# Side-chain requirements of a minibinder against a bacterial BFN domain-containing protein

Target, a bacterial BFN domain-containing protein: MRIQMELARILIRELNPAQLIELREVGVDAAHARSFPILIGIAEAIAIDRRLSGVEIGRPMTHDLLANTIEQLGASLDSIAITEIIDGTFYALLNLTDNTGRQIDIDARPSDAIALGIAGDVPIFVDESVIAHATLPPMDGFGRPEDFES

Starting design, a 65-residue minibinder: MSKEERKRALLQLLDDSYYDYMLNTIKAPQARDRGNKEKAAEFSREVQEAIEAFKWAAREHRKLN

This is the structural model for those sequences.
Amino acid sequence: MRIQMELARILIRELNPAQLIELREVGVDAAHARSFPILIGIAEAIAIDRRLSGVEIGRPMTHDLLANTIEQLGASLDSIAITEIIDGTFYALLNLTDNTGRQIDIDARPSDAIALGIAGDVPIFVDESVIAHATLPPMDGFGRPEDFES
Amino acid sequence: MSKEERKRALLQLLDDSYYDYMLNTIKAPQARDRGNKEKAAEFSREVQEAIEAFKWAAREHRKLN
Repeated sequence: MRIQMELARILIRELNPAQLIELREVGVDAAHARSFPILIGIAEAIAIDRRLSGVEIGRPMTHDLLANTIEQLGASLDSIAITEIIDGTFYALLNLTDNTGRQIDIDARPSDAIALGIAGDVPIFVDESVIAHATLPPMDGFGRPEDFES
Repeated sequence: MSKEERKRALLQLLDDSYYDYMLNTIKAPQARDRGNKEKAAEFSREVQEAIEAFKWAAREHRKLN
């Protein structure tokens, strides 16, 4: 029931209280790939964008520190799962393996989970019920904003 | 307005309409889940209006290139 998806884009509108990310189905023909949006805060959007871009940093920020802490404790972040949407709120899990091989699932906001996993290409899985609830309608081949920038 | 100014305005409209499309796509099912059919219909109309605005801006932008 879980579908692998990828972060397709981040929309940052500094004047708006909420920012948007788009997740899109991987491994599916573009005409049939589903996508859905998630509302996130500006701080979380910047964290995702920075870690995605690989921009050099002099000091670890929160998500860098968390990733290093997981690694130094001998654990690994294997995947992220977005499991529920309740009243517009998305719920996620971090799927970890600890240093003894035990599986650990930790509750997280999708924004933090994505920010944590994006630098390491950690796979993102989404329950079918979440996708079905919030799928974006097709744009009929008109593209996306970045297709017009040059 | 200059060609470059018009291109920047169209890029802004593309970005704004795409944001509205995504935002209202979230809001419509949320309102439906709460039983507010009137708001759900309103948000669904906003999605369609955003799609139409995006398509218009896309066509206008391509005319400039």

The binder met the target through two helices. Helix 1 crossed strands bearing target Leu11, Leu20, Glu22 and Pro37 and reached the loop at Arg13. Helix 2 lay along the target segment from Pro137 to Phe148.

All structures and effects described here were computed, and none was measured. Each mutant was compared with its parent, the best design up to that point.

## 1. p.His61Phe

In helix 2, p.His61Phe was expected to leave affinity about the same. Both rings packed against target Phe148, so greater hydrophobicity brought no new partner. The parent was retained.

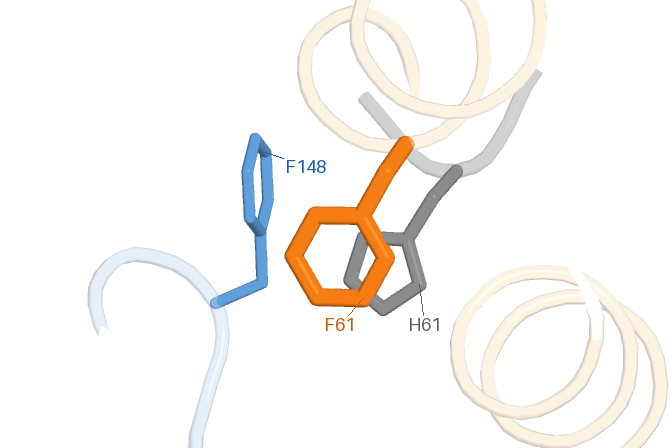
p.His61Phe beside target Phe148, with the old side chain gray, the new one orange and target residues blue. Each close-up shows one of several predicted models, with close polar atoms joined by dashes; a bond that most other predictions lack is treated as absent in the text.

## 2. p.Asp16Gln

No clear change in affinity was predicted for p.Asp16Gln in helix 1. Aspartate formed a salt bridge with target Arg13, which neutral glutamine only grazed. The bridge appeared dispensable, but the mutation was not kept.

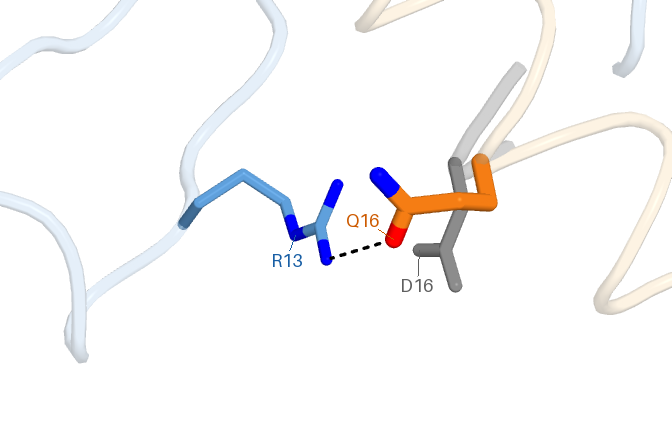
p.Asp16Gln with target Arg13.

## 3. p.Tyr21Met

The helix 1 mutation p.Tyr21Met was expected to be neutral and was not adopted. Tyrosine packed against target Leu136, Pro137 and Met139 and hydrogen-bonded to the Pro137 backbone. Methionine kept only the packing on Pro137 and Met139, suggesting that a flexible nonpolar chain sufficed in this parent.

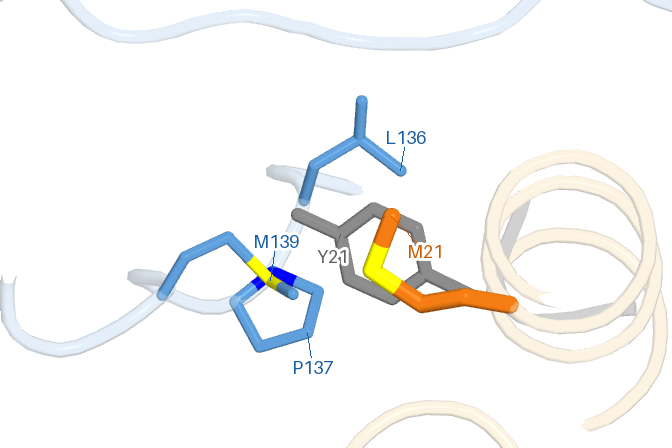
p.Tyr21Met with target Leu136, Pro137 and Met139.

## 4. p.Phe54Glu

Predicted affinity hardly moved with p.Phe54Glu in helix 2, and the parent stood. Glutamate preserved packing on target Met139, Phe142 and Gly143 but lost Arg144, Pro145 and Phe148. A new hydrogen bond to the Gly143 backbone may have offset the loss of the ring.

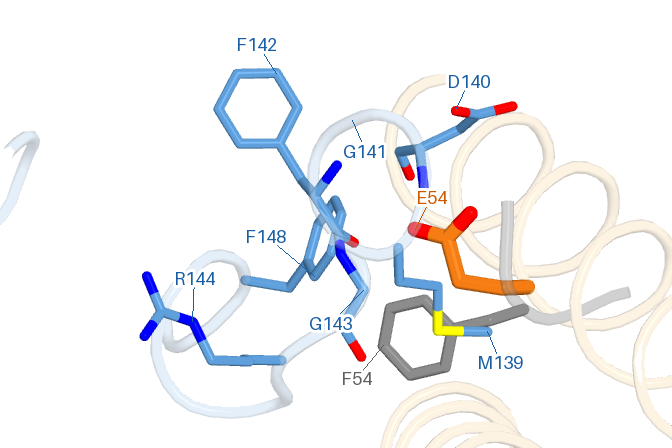
p.Phe54Glu with target Met139 to Arg144 and Phe148.

## 5. p.Arg34Gln

With p.Arg34Gln in helix 1, affinity was expected to stay level. Arginine only brushed target Asp87, and glutamine made no lasting contact, so there was probably little to lose. Arginine remained.

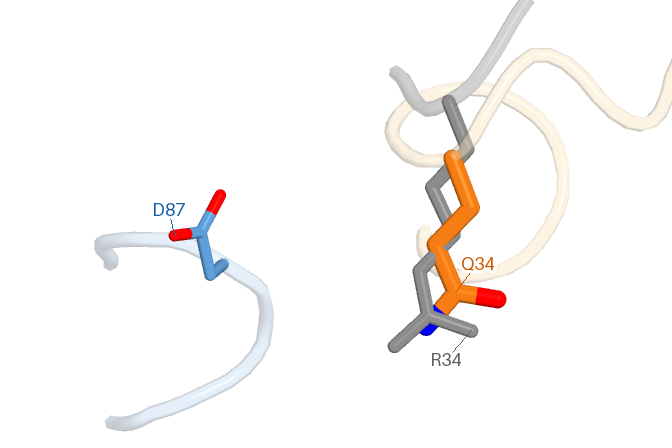
p.Arg34Gln with target Asp87.

## 6. p.Tyr18Phe

Removing a hydroxyl from helix 1 through p.Tyr18Phe had no evident effect on predicted affinity. The hydrogen bond to target Glu22 disappeared, while the ring still packed against Arg9, Met139, Arg144 and Pro145. That packing seemed sufficient in this parent, which was retained.

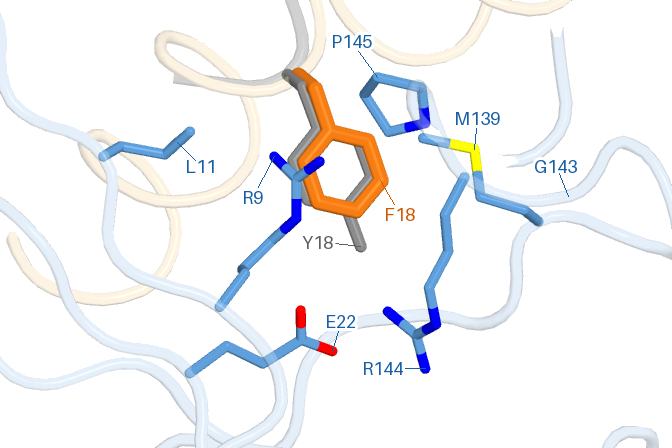
p.Tyr18Phe with target residues including Arg9, Glu22, Met139 and Pro145.

## 7. p.Arg34Lys

The mutation p.Arg34Lys was expected neither to enhance nor to reduce affinity and was set aside. Lysine preserved the charge but lost arginine's marginal contact with target Asp87, again suggesting a peripheral position.

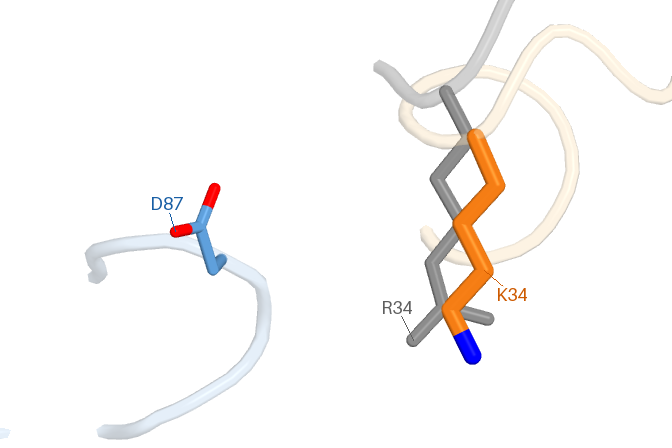
p.Arg34Lys with target Asp87.

## 8. p.Leu14Met

In helix 1, p.Leu14Met was expected to enhance affinity, and this mutant became the parent. Leucine had packed against target Phe148, whereas the longer, unbranched methionine lay against Asp147. Binder Tyr18 exchanged target Arg144 and Pro145 for Phe148, binder Met22 gained target Ile21, and binder Ala58 gained target Phe142. The benefit may therefore have come from a wider repacking of this part of the interface.

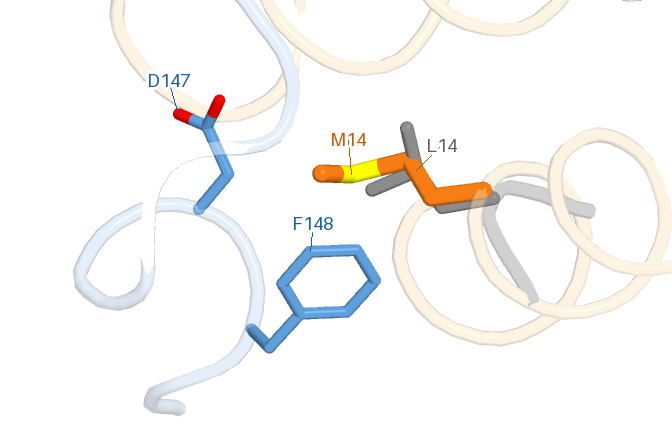
p.Leu14Met with target Asp147 and Phe148.

## 9. p.Tyr21Phe

A reduction in affinity was expected from p.Tyr21Phe, which was discarded. The ring still packed against target Leu136, Pro137 and Met139 but could not hydrogen-bond to the Pro137 backbone. Methionine had lost that bond without penalty in the earlier parent, so its loss alone was an incomplete explanation. Changes elsewhere may have mattered: binder Met14 moved from target Asp147 to Phe148, and binder Tyr18 left Phe148.

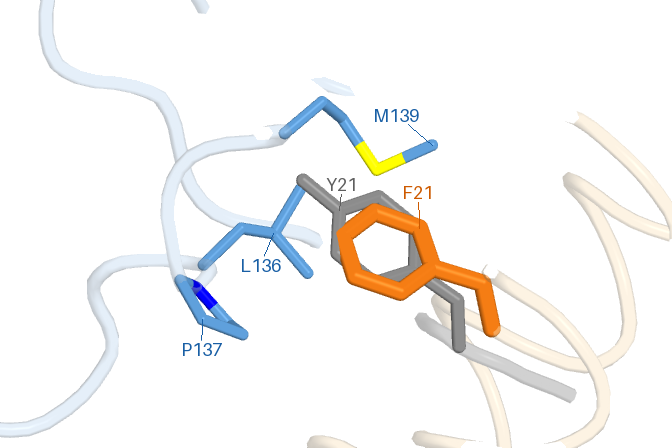
p.Tyr21Phe with target Leu136, Pro137 and Met139.

## 10. p.Asp15His

The helix 1 mutation p.Asp15His was expected to reduce affinity and was not kept. Aspartate formed a salt bridge with target Arg13; histidine instead packed against Pro145 and hydrogen-bonded to Glu149. Binder Met14 again left target Asp147. The new contacts apparently failed to compensate for the lost charge pair and altered packing.

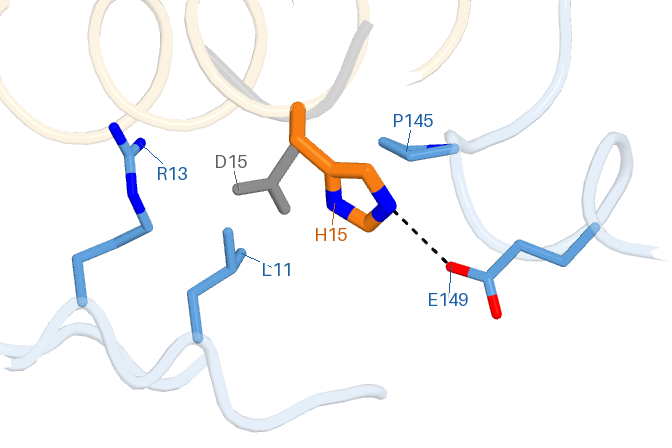
p.Asp15His with target Leu11, Arg13, Pro145 and Glu149.

## 11. p.Pro29Asn

Enhanced affinity was expected for p.Pro29Asn, which joined Met14 in the new parent. Proline, within helix 1, had packed against target His133, whereas asparagine hydrogen-bonded to that residue's backbone. Binder Thr25 also shifted from target Pro37 to Pro137. The new bond plausibly helped, although removing a proline, which lacks the amide hydrogen used in helical bonding, may also have eased strain.

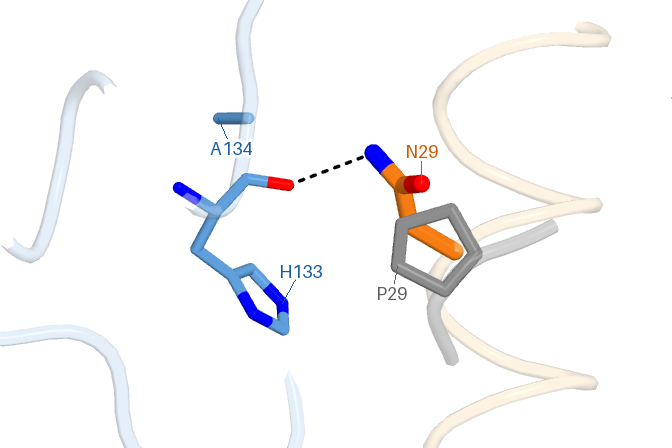
p.Pro29Asn with target His133 and Ala134.

## 12. p.Tyr18Phe

Repeated in the parent carrying Met14 and Asn29, p.Tyr18Phe was expected to reduce affinity, and tyrosine stayed. The ring lost target Glu22, including the hydrogen bond, and moved from Phe148 to Arg144 and Pro145. Binder Met14 and Arg62 both lost target Asp147. The hydroxyl may have held the ring in an arrangement that the starting design lacked, which would explain its earlier dispensability.

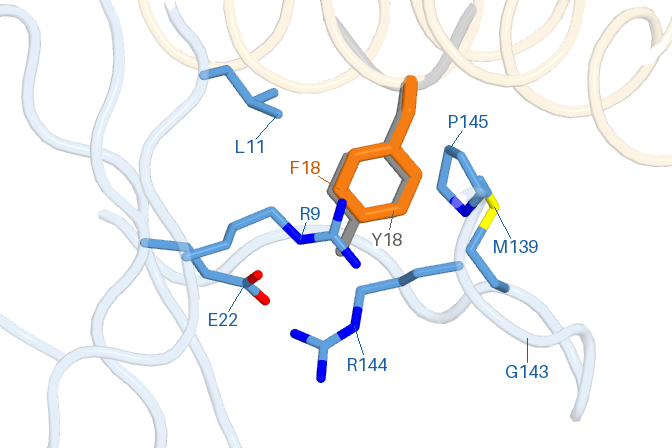
p.Tyr18Phe with target residues including Arg9, Glu22, Arg144 and Pro145.

## 13. p.Arg59Gln

In helix 2, p.Arg59Gln left the expected affinity essentially unchanged and was not adopted. Glutamine packed against target Phe142 as arginine had, implying that this contact needed no positive charge.

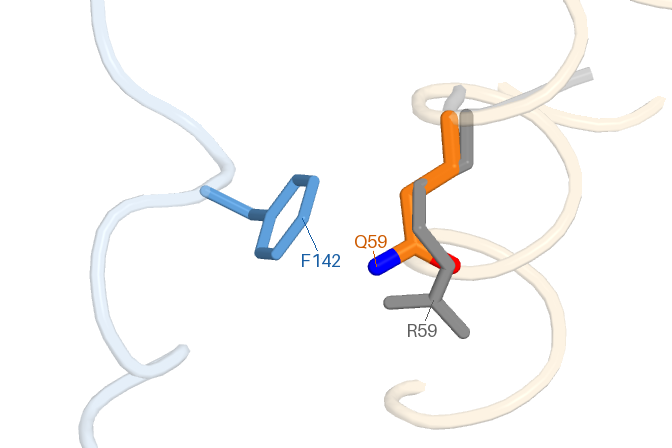
p.Arg59Gln with target Phe142.

## 14. p.Arg59Leu

The mutation p.Arg59Leu was also predicted to be neutral, so arginine remained. Leucine maintained the packing on target Phe142, which seemed equally content with charged, polar or nonpolar side chains at this position.

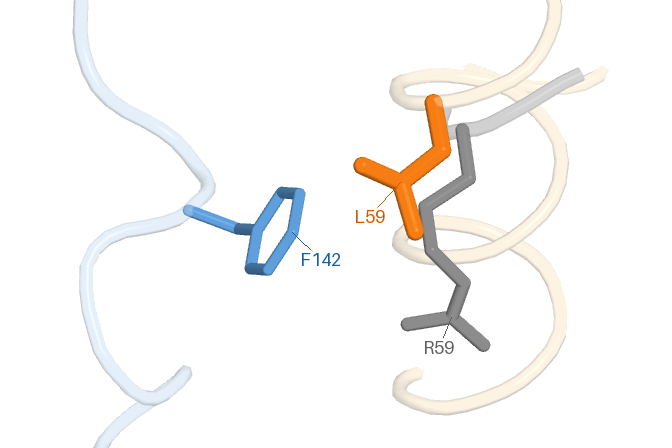
p.Arg59Leu with target Phe142.

## 15. p.Tyr19Trp

Affinity was expected to remain similar after p.Tyr19Trp in helix 1, and the parent stood. Tryptophan reproduced tyrosine's packing against target Leu11, Arg13, Asn16 and Leu20, but not its hydrogen bond to the Ala18 backbone. Aromatic coverage appeared to matter more than that bond.

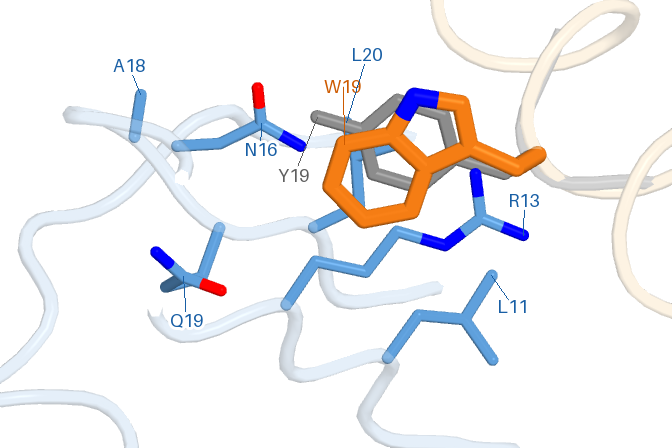
p.Tyr19Trp with target residues including Leu11, Arg13, Asn16 and Leu20.

## 16. p.Tyr18Asn

The mutant bearing p.Tyr18Asn was expected to have reduced affinity and was discarded. Asparagine touched only target Pro145, giving up Arg9, Glu22, Met139 and Phe148, and binder Met14 and Arg62 again lost target Asp147. Though polar, it was probably too short to replace either the ring or its hydroxyl.

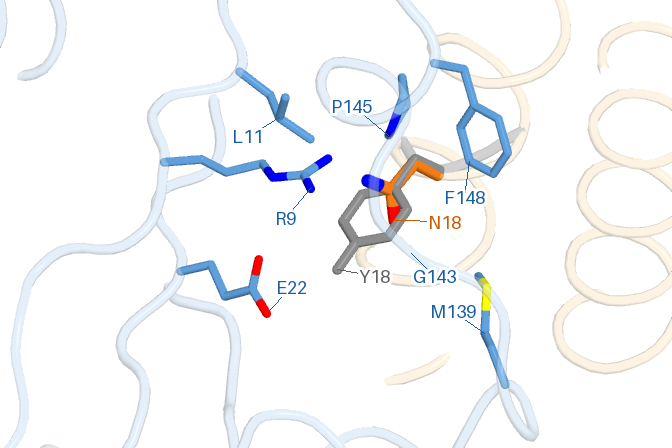
p.Tyr18Asn with target residues including Arg9, Glu22, Pro145 and Phe148.

## 17. p.Phe54Tyr

Little change in affinity was expected from p.Phe54Tyr, which was not carried forward. Tyrosine kept the packing on target Met139, Phe142, Gly143 and Phe148 and added a hydrogen bond to Asp147. Losses elsewhere may have cancelled this addition, since binder Tyr18 left target Phe148 and binder Arg62 left target Phe142.

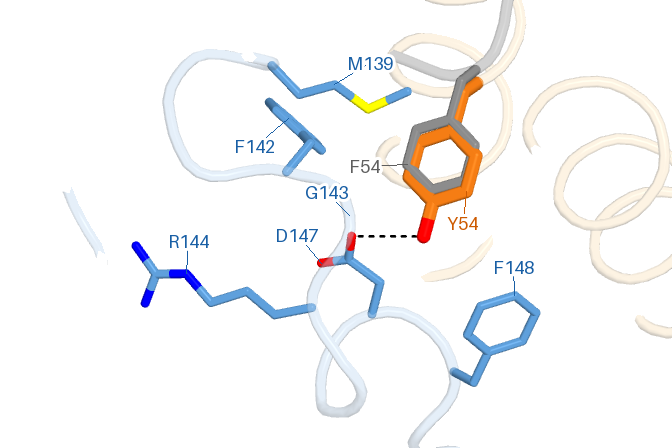
p.Phe54Tyr with target residues including Met139, Phe142, Asp147 and Phe148.

## 18. p.Tyr19Asp

The mutation p.Tyr19Asp was expected to reduce affinity greatly and was rejected. Aspartate kept target Leu11 and formed a salt bridge with Arg9, but lost Arg13, Asn16, Leu20 and the Ala18 backbone bond. Binder Asp15 and Asp16 lost their bonds to target Arg13, and binder Met14 left target Asp147. A small charged group evidently covered this partly hydrophobic surface poorly and may have unsettled its neighbours.

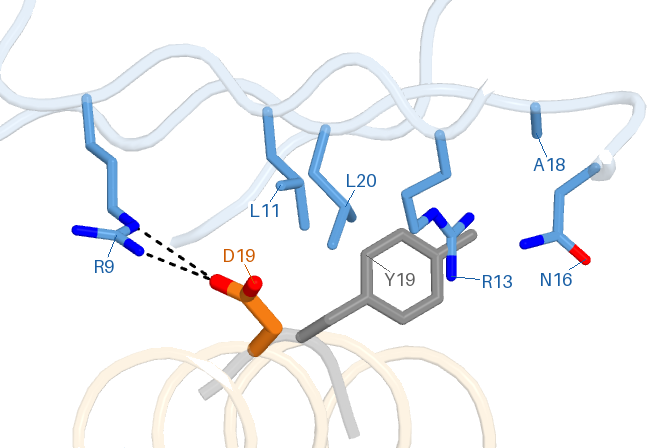
p.Tyr19Asp with target residues including Arg9, Leu11, Arg13 and Leu20.

## The resulting design and the preferences of the target

The best design combined p.Leu14Met and p.Pro29Asn. It was expected to have much higher affinity than the starting design, and its interface was modelled with confidence.

Final sequence: MSKEERKRALLQLMDDSYYDYMLNTIKANQARDRGNKEKAAEFSREVQEAIEAFKWAAREHRKLN

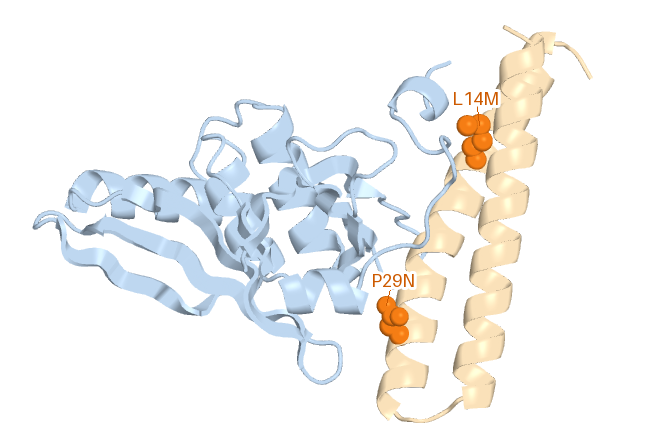
The final complex, with the target pale blue, the binder pale orange and the side chains differing from the start as orange spheres.

The predictions favored an interface carried largely by helix 1. Position 19 called for a large aromatic residue, tyrosine or tryptophan, over target Leu11 and Leu20. In the improved parents, they favored tyrosine at position 18, reaching target Glu22 and Phe148, and at position 21, against target Pro137. Methionine at 14 and asparagine at 29 were preferred at either end, beside target Asp147 and His133. Binder Met22, Thr25 and Ile26 supplied further packing but were never varied.

Positions 16, 34, 54, 59 and 61 tolerated the replacements tried, and extra hydrophobicity or hydrogen bonds there brought no predicted gain. The predictions argued against aspartate at 19 most strongly, and also against histidine at 15, asparagine at 18 and, in the improved parents, phenylalanine at 18 or 21. Every mutant with reduced predicted affinity had lost the contact between binder Met14 and target Asp147, which made that arrangement worth preserving even though its causal role remained unproven.